The target was the Filamentation induced by cAMP protein Fic-like C-terminal domain-containing protein from Gammaproteobacteria.

Target sequence: MLTACRTPKKSSEIQDISGIKHRETFQRNYLDYLLKEDLLARTIPEKPKSPMQRYQTTAKGQQLLQGI

Starting antibody Fv, numbered sequentially along each chain: VH: QVQLVQSGAEVKKTGSSVKVSCKASGYDVVKLLIHWVRQAPGQALEWMGHFFPFLGDIKYNDKFKGRVTLTVDRSMSTAYMELSSLRSEDTAMYYCKTRRRSRQYWGQGTMVTVSS VL: DIVMTQSPDSLAVSLGERATINCKSSQSLYNSDIKSNLLTWYQQKPGQPPKLLIYWTSKRFSGVPDRFSGSGSGTDFTLTISSLQAEDVAVYYCQNNLNFPLTFGQGTKVEIK

Folding the sequences together gives this model.
């Protein structure tokens, strides 16, 4: 997940990688957790529902991957 | 705060396996990305791999490909590193470590000695 | 794999003097998304796990004294201890944080002259 999202990903691509079939479970229990913990961030934070929205591994997510 | 407590020292024969435990307290172990690092006596540190169960993120150092298995038991709040087909070169101190909220946490280390 | 090479292997420095440790990577450690060179420095004292000092070339980790600083870019990096203290006697390691595997340098032992 965090490695894959070094390149910005659509929510649907992240859901596919997660293996979580239920959209609401994915959104509330997976994607929202990653955003809350600042491991992923929106590329267009001012427009949360934009069809152009993507999600990218943050500096904190990268640090987690690198063990720092 | 998070605390990582590792299992005790082990003496193993070549060709056997070792399973080092890393008990996490203070946070849900499946929501920790735990790295494993080893250090042979008097030598450099060596990154073995990491596992983040919640996200399914797992990565191994290809040097250990096929010999290292990283797992987590949520009910025991414990991460495990298993190294198979042990060689004398695997004699080292083994560490688990993680990050939580801009702090780094290390286990105390587990000495594994491999003799023929 | 990215090879990390440190110099010198050991260093003796008088108390209060500057210690300088070099690290060279076999490939650039620059990440264009983060806009930083992903190099980390660790300190390790005997019988202890490593302690994180510097990440991303120059960022001091929480609780690390101001006398520790990091610099460099691309493939050439430096850890500087501006005024060596007795508690700074340790082995220092650089680490590649750009790509897996996260390889370490061979270490530099710092001693008091």
């Amino acid at each position: 997940m965090l490695t894959a999202c070094r390149t910005p990903k659509k929510s649907s691509e992240i859901q596919d990688i997660s293996g979580i079939k239920h959209r609401e479970t994915f959104q509330r229990n997976y994607l929202d957790y990653l955003l809350k913990e600042d491991l992923l961030a929106r590329t267009i934070p001012e427009k949360p529902k934009s069809p152009m929205q993507r999600y990218q591994t943050t500096a904190k997510g990268q640090q987690l991957l690198q063990g720092i | 705060q998070v605390q990582l407590v590792q299992s005790g020292a082990e003496v193993k024969k070549t060709g056997s396996s070792v399973k080092v435990s890393c008990k996490a307290s203070g946070y849900d172990v499946v929501k920790l990305l735990i790295h494993w690092v080893r250090q042979a006596p008097g030598q450099a540190l060596e990154w073995m791999g990491h596992f983040f169960p919640f996200l399914g993120d797992i990565k191994y150092n290809d040097k250990f490909k096929g010999r290292v298995t990283l797992t987590v038991d949520r009910s025991m709040s414990t991460a495990y590193m298993e190294l198979s087909s042990l060689r004398s070169e695997d004699t080292a101190m083994y560490y688990c470590k993680t990050r939580r909220r801009s702090r780094q946490y290390w286990g105390q280390g587990t000495m594994v000695t491999v003799s023929s | 794999d990215i090879v990390m090479t440190q110099s010198p292997d050991s260093l003796a420095v008088s108390l209060g003097e500057r210690a300088t440790i070099n690290c060279k990577s076999s490939q650039s450690l620059y990440n264009s998304d983060i806009k930083s060179n992903l190099l980390t420095w660790y300190q390790q004292k005997p019988g202890q796990p490593p302690k994180l000092l510097i990440y991303w070339t120059s960022k001091r980790f929480s609780g690390v004294p101001d006398r520790f600083s990091g610099s460099g870019s691309g493939t050439d990096f430096t850890l500087t201890i501006s005024s060596l203290q007795a508690e700074d006697v340790a082995v220092y390691y650089c680490q590649n944080n750009l790509n897996f595997p996260l390889t370490f340098g061979q270490g530099t032992k710092v001693e008091i002259k």

All structures and binding effects were computed with a model, not measured.

## Candidate 1

Heavy CDR-H2 received F to Y at position 52 and D to E at position 57. F52 had rested against target L2 and L64, and D57 had hydrogen-bonded to the backbone of target M1 and L2. The variant seemed, in prediction, to bind more strongly than the starting design, and became the parent.

Y52 kept the same partners. E57 added hydrogen bonds to target T3 and touched L65. Its longer reach may have helped, though neither change was tested alone.

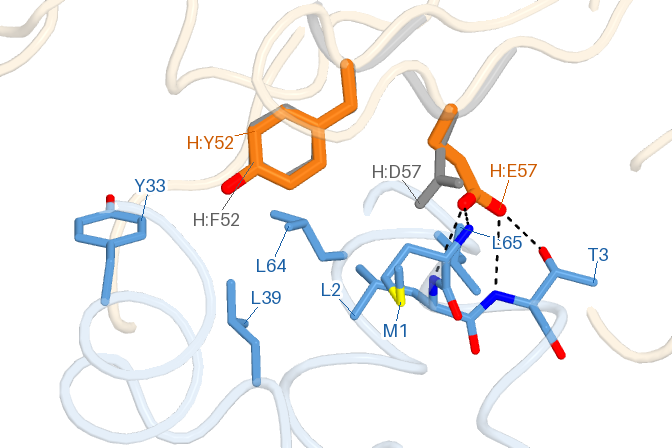
Heavy D57E and F52Y near target M1, L2, T3, L64 and L65, with old side chains gray, new ones orange and target residues blue. These views use one predicted model apiece and draw its polar contacts as dashes; the text counts only contacts that most of the models share.

## Candidate 2

The changes were R to P at heavy position 101 (CDR-H3) and Y to E at light position 55 (framework). R101 had no lasting target partner, while Y55 lay against target I68. The model expected binding to fall sharply, and the parent stayed.

The pose shifted, with E55 hydrogen-bonding to target Q63 and P101 grazing K60. Either a charge replacing the ring beside I68 or a proline constraining the loop could have been responsible.

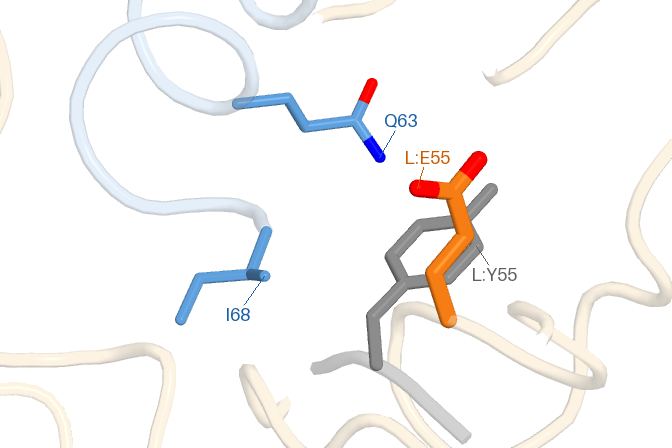
Light Y55E with target Q63 and I68.

## Candidate 3

Heavy Y to L at position 52 came with heavy E to L at position 57. Y52 had contacted target L2 and L64, and E57 had bonded to target residues M1 through T3. Predicted affinity turned out lower than the parent's, and both changes were dropped.

L52 only brushed target Y33, and L57 found no partner. Leucine offers neither a broad ring nor side-chain hydrogen bonds, so both positions may have contributed.

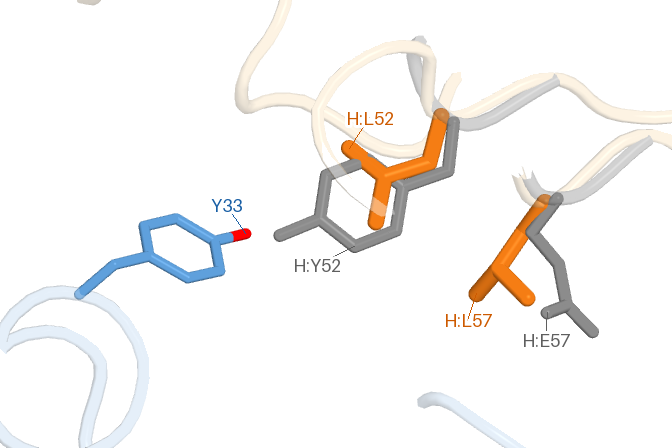
Heavy E57L and Y52L near target Y33, with the old binder laid onto the new pose.

## Candidate 4

This candidate carried L to N at heavy position 33 (CDR-H1) and I to L at light position 34 (CDR-L1). Heavy L33 had leaned on target L64 and L65, and light I34 on target Q62. The computed annotation for the pair was affinity-enhancing, making this the parent.

Light L34 stayed against Q62. Heavy N33 hydrogen-bonded to the backbone of L64 and L65, while heavy H35 and H50 lost bonds there. An amide plausibly suited the exposed backbone at this helix end, but the credit could not be divided.

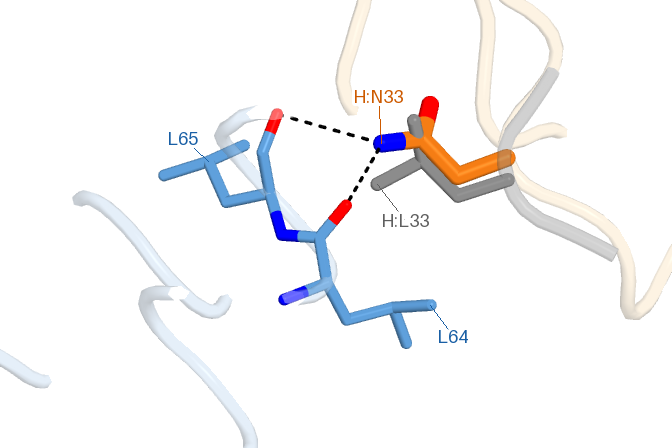
Heavy L33N with target L64 and L65.

## Candidate 5

The change was E to S at heavy position 57. E57 had bonded to the backbone of target M1, L2 and T3 and to the T3 side chain. The modelled variant appeared to bind less strongly than the parent, so E57 stayed.

S57 made no persistent contact. Serine was probably too short, and it lacked the negative charge that suits backbone NH groups at the start of a helix.

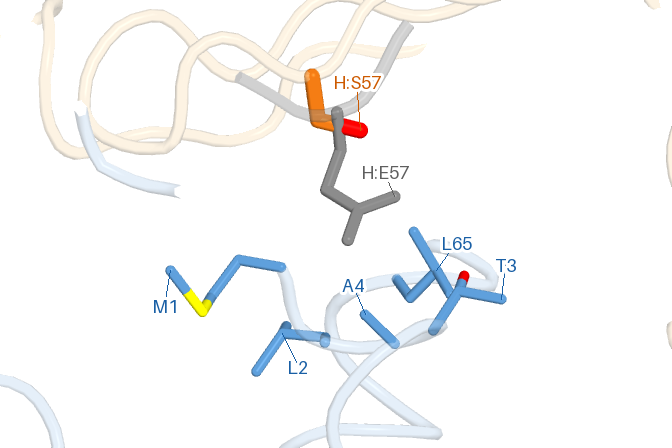
Heavy E57S with target M1, L2, T3, A4 and L65.

## Candidate 6

Heavy CDR-H2 received F to G at position 54. F54 had lain against Y30 and Y33 on a target helix. The model expected binding to drop steeply, and the parent was kept.

G54 barely reached Y30. Removing the ring likely left the aromatic patch uncovered, and glycine may also have loosened the loop.

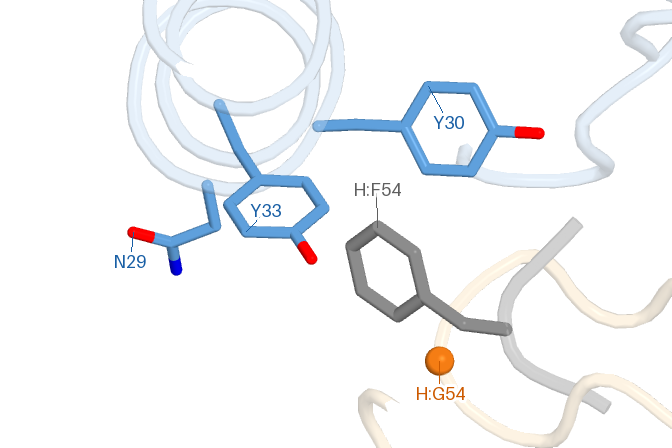
Heavy F54G with target N29, Y30 and Y33.

## Candidate 7

The change was H to I at heavy position 50, in CDR-H2. In the parent, H50 only skimmed target L65. Computed affinity came out far lower, and the change was discarded.

The model could not place this variant with confidence, so contacts offered no explanation. A branched, nonpolar side chain may have disturbed the neighboring binding residues.

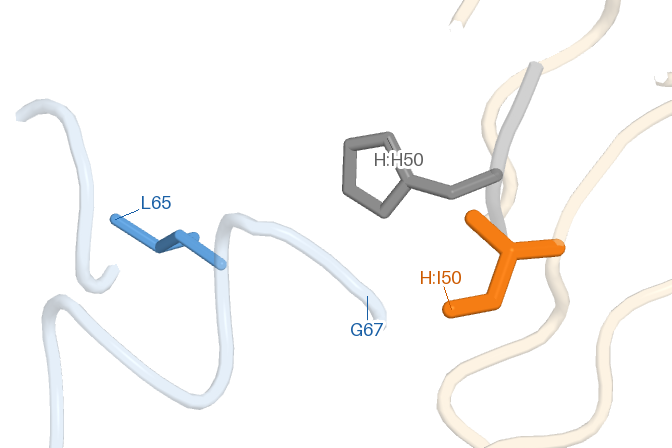
Heavy H50I with target L65 and G67.

## Candidate 8

Heavy CDR-H3 received R to E at position 100. R100 had formed a salt bridge with target E37. The change was annotated as affinity-reducing in prediction, and R100 remained.

E100 did not engage the target. Reversing the charge removed the bridge and probably introduced repulsion from E37.

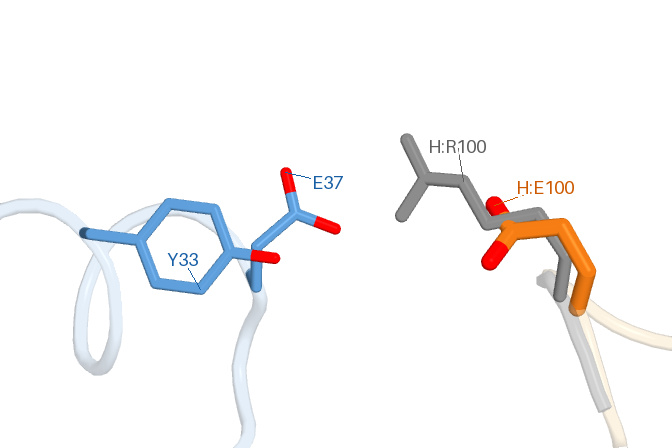
Heavy R100E with target Y33 and E37.

## Candidate 9

The change was N to V at light position 97, in CDR-L3. N97 had touched target Q66 and bonded to it through its own backbone. In the model, the variant seemed to bind more strongly than the parent, which it replaced.

V97 still touched Q66, without the backbone bond. Heavy Y52 gained a hydrogen bond to target Y33 and contact with L39. Heavy H35 regained its bond to the L64 backbone, although heavy N33 and H35 lost theirs to L65. The compact valine may have let the whole interface settle differently.

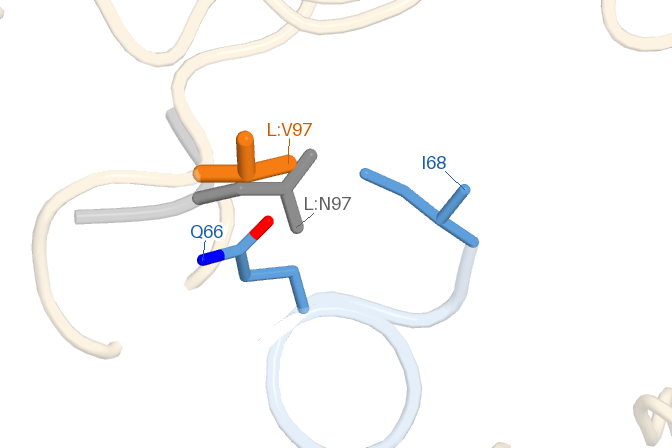
Light N97V with target Q66 and I68.

## Candidate 10

The heavy chain received Y to S at position 27 (CDR-H1) and R to K at position 100. Y27 had lightly touched target Y33 and E37, and R100 was paired with E37. The model expected binding to fall, leaving the parent in place.

S27 was out of contact, and K100 only grazed E37. Positive charge alone did not preserve the salt bridge, perhaps because lysine is shorter, though losing Y27 may also have mattered.

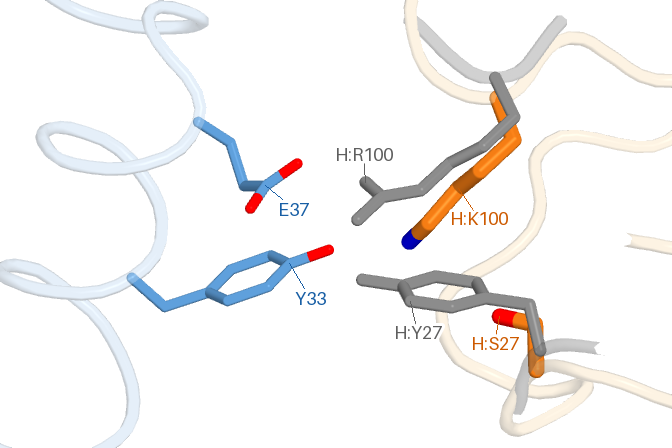
Heavy R100K and Y27S with target Y33 and E37.

## Candidate 11

The light chain received D to Q at position 33 (CDR-L1) and F to W at position 61 (CDR-L2). Neither old residue had held a consistent target contact. Predicted affinity turned out higher, and this candidate became the parent.

Q33 hydrogen-bonded to the backbone of target R6, and W61 reached target I68. Both side chains were longer than their predecessors, and either or both may have helped by extending the interface.

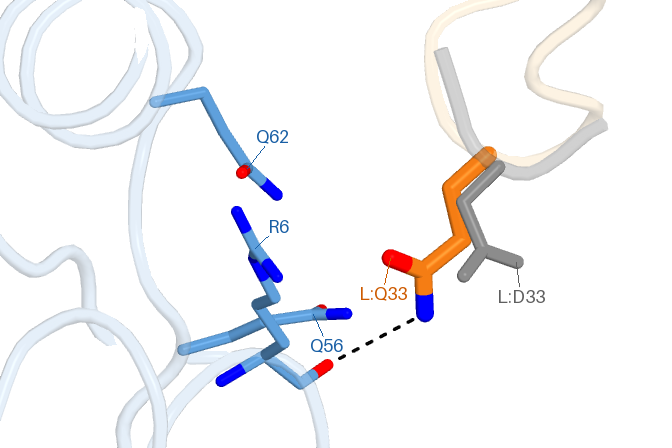
Light D33Q with target R6, Q56 and Q62.

## Candidate 12

The light chain received Q to H at position 33 and V to L at position 97. Q33 had bonded to the target R6 backbone, and V97 had sat against target Q66. The computed annotation was affinity-reducing, and neither change was kept.

H33 bonded to target Q56 instead. L97 touched Q66 and I68 and made a backbone bond to Q66, but heavy Y52 lost target Y33 and L39. The larger leucine may have undone the fit seen with valine, although the histidine could equally have been the cause.

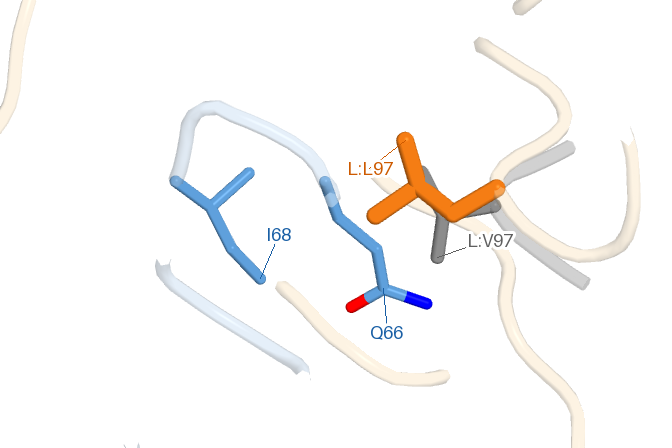
Light V97L with target Q66 and I68.

## Candidate 13

The heavy chain received F to L at position 54 and R to K at position 99 (CDR-H3). F54 had covered target Y30 and Y33. R99 had bonded to target Q63 and lain along L64 and I68. The variant was predicted to bind far less strongly than the parent and was set aside.

L54 kept Y33 but lost Y30. K99 retained Q63 and I68, adding a bond to the I68 backbone, but lost L64. The missing ring was a plausible cause, given the glycine result, though lysine's share was unknown.

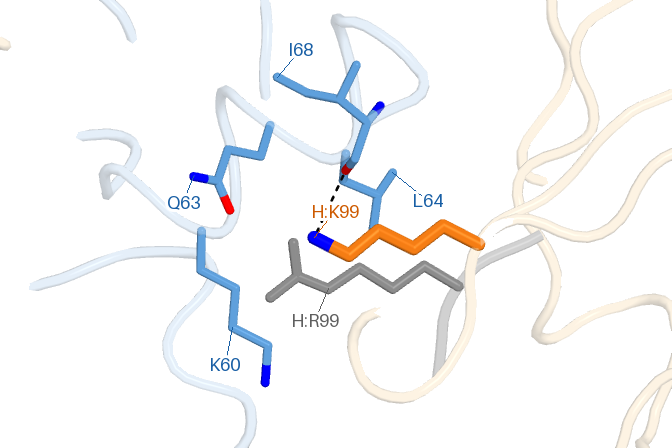
Heavy R99K with target K60, Q63, L64 and I68.

## Candidate 14

The change was Y to N at light position 55, where the framework tyrosine had rested on target I68. The model expected binding to weaken, so Y55 stayed.

N55 still touched I68, while heavy Y52 lost target Y33 and L39. A small polar amide probably covered the isoleucine less well than a ring.

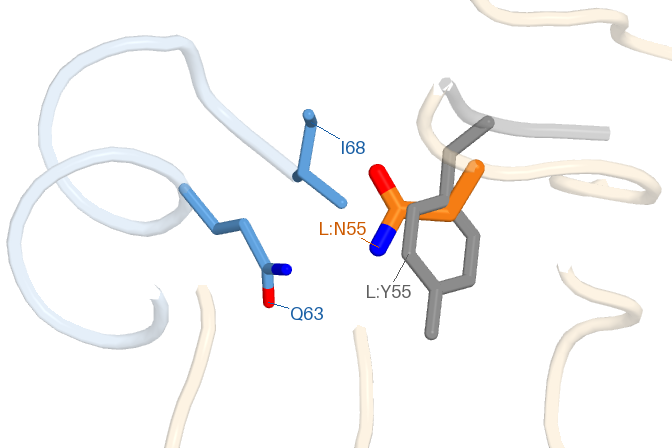
Light Y55N with target Q63 and I68.

## Candidate 15

The change was F to N at heavy position 54, whose ring had contacted target Y30 and Y33. Modelled affinity turned out far lower, and the parent stood.

N54 only brushed the tyrosines, and heavy E57 lost its bond to the target T3 backbone. Together with the glycine and leucine variants, this suggested that the patch needed a large aromatic partner.

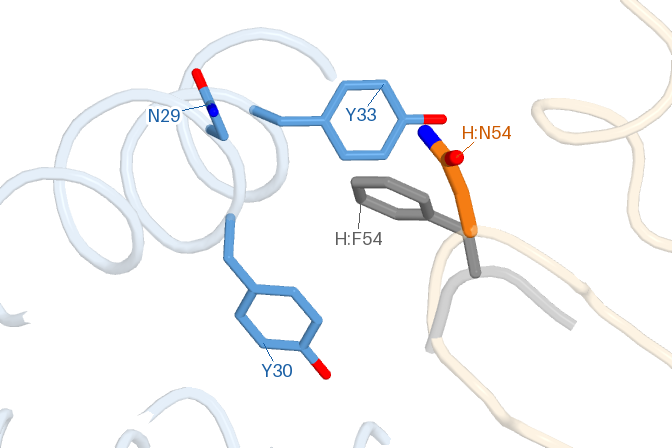
Heavy F54N with target N29, Y30 and Y33.

## Best design and target preferences

Candidate 11 was the best overall, with a confidently modelled interface and far stronger predicted binding than the start. It carried heavy L33N, F52Y and D57E and light D33Q, I34L, F61W and N97V.

Final sequence: VH: QVQLVQSGAEVKKTGSSVKVSCKASGYDVVKLNIHWVRQAPGQALEWMGHFYPFLGEIKYNDKFKGRVTLTVDRSMSTAYMELSSLRSEDTAMYYCKTRRRSRQYWGQGTMVTVSS VL: DIVMTQSPDSLAVSLGERATINCKSSQSLYNSQLKSNLLTWYQQKPGQPPKLLIYWTSKRWSGVPDRFSGSGSGTDFTLTISSLQAEDVAVYYCQNVLNFPLTFGQGTKVEIK

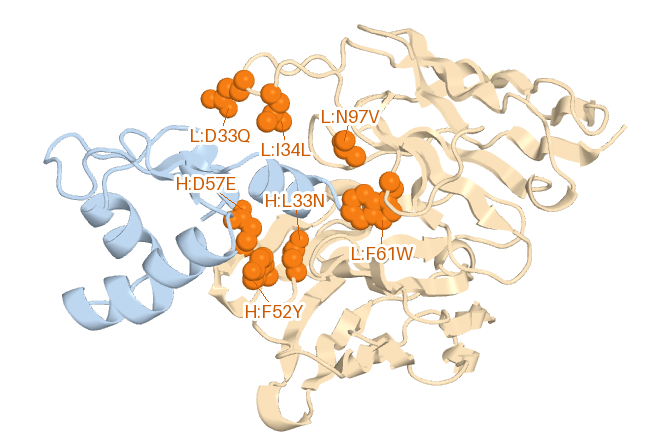
The whole final complex, with the target pale blue, the binder pale orange and side chains that differ from the start as orange spheres.

The predictions favored phenylalanine at heavy 54 against target Y30 and Y33, glutamate at heavy 57 for target M1 through T3, and arginine at heavy 100 for target E37. They also favored tyrosine at light 55 against target I68, compact valine at light 97 beside target Q66, and histidine retained at heavy 50.

Other preferences rested on paired changes and were less certain. These included tyrosine at heavy 52 among target Y33, L39 and L64, and arginine at heavy 99 along target Q63, L64 and I68. Amides at heavy 33 and light 33 suited the target backbone at L64 and R6, and tryptophan at light 61 reached I68.

The predictions argued against removing the rings at heavy 54 or light 55, putting a short or nonpolar side chain at heavy 57, placing an acid opposite target E37, or introducing isoleucine at heavy 50.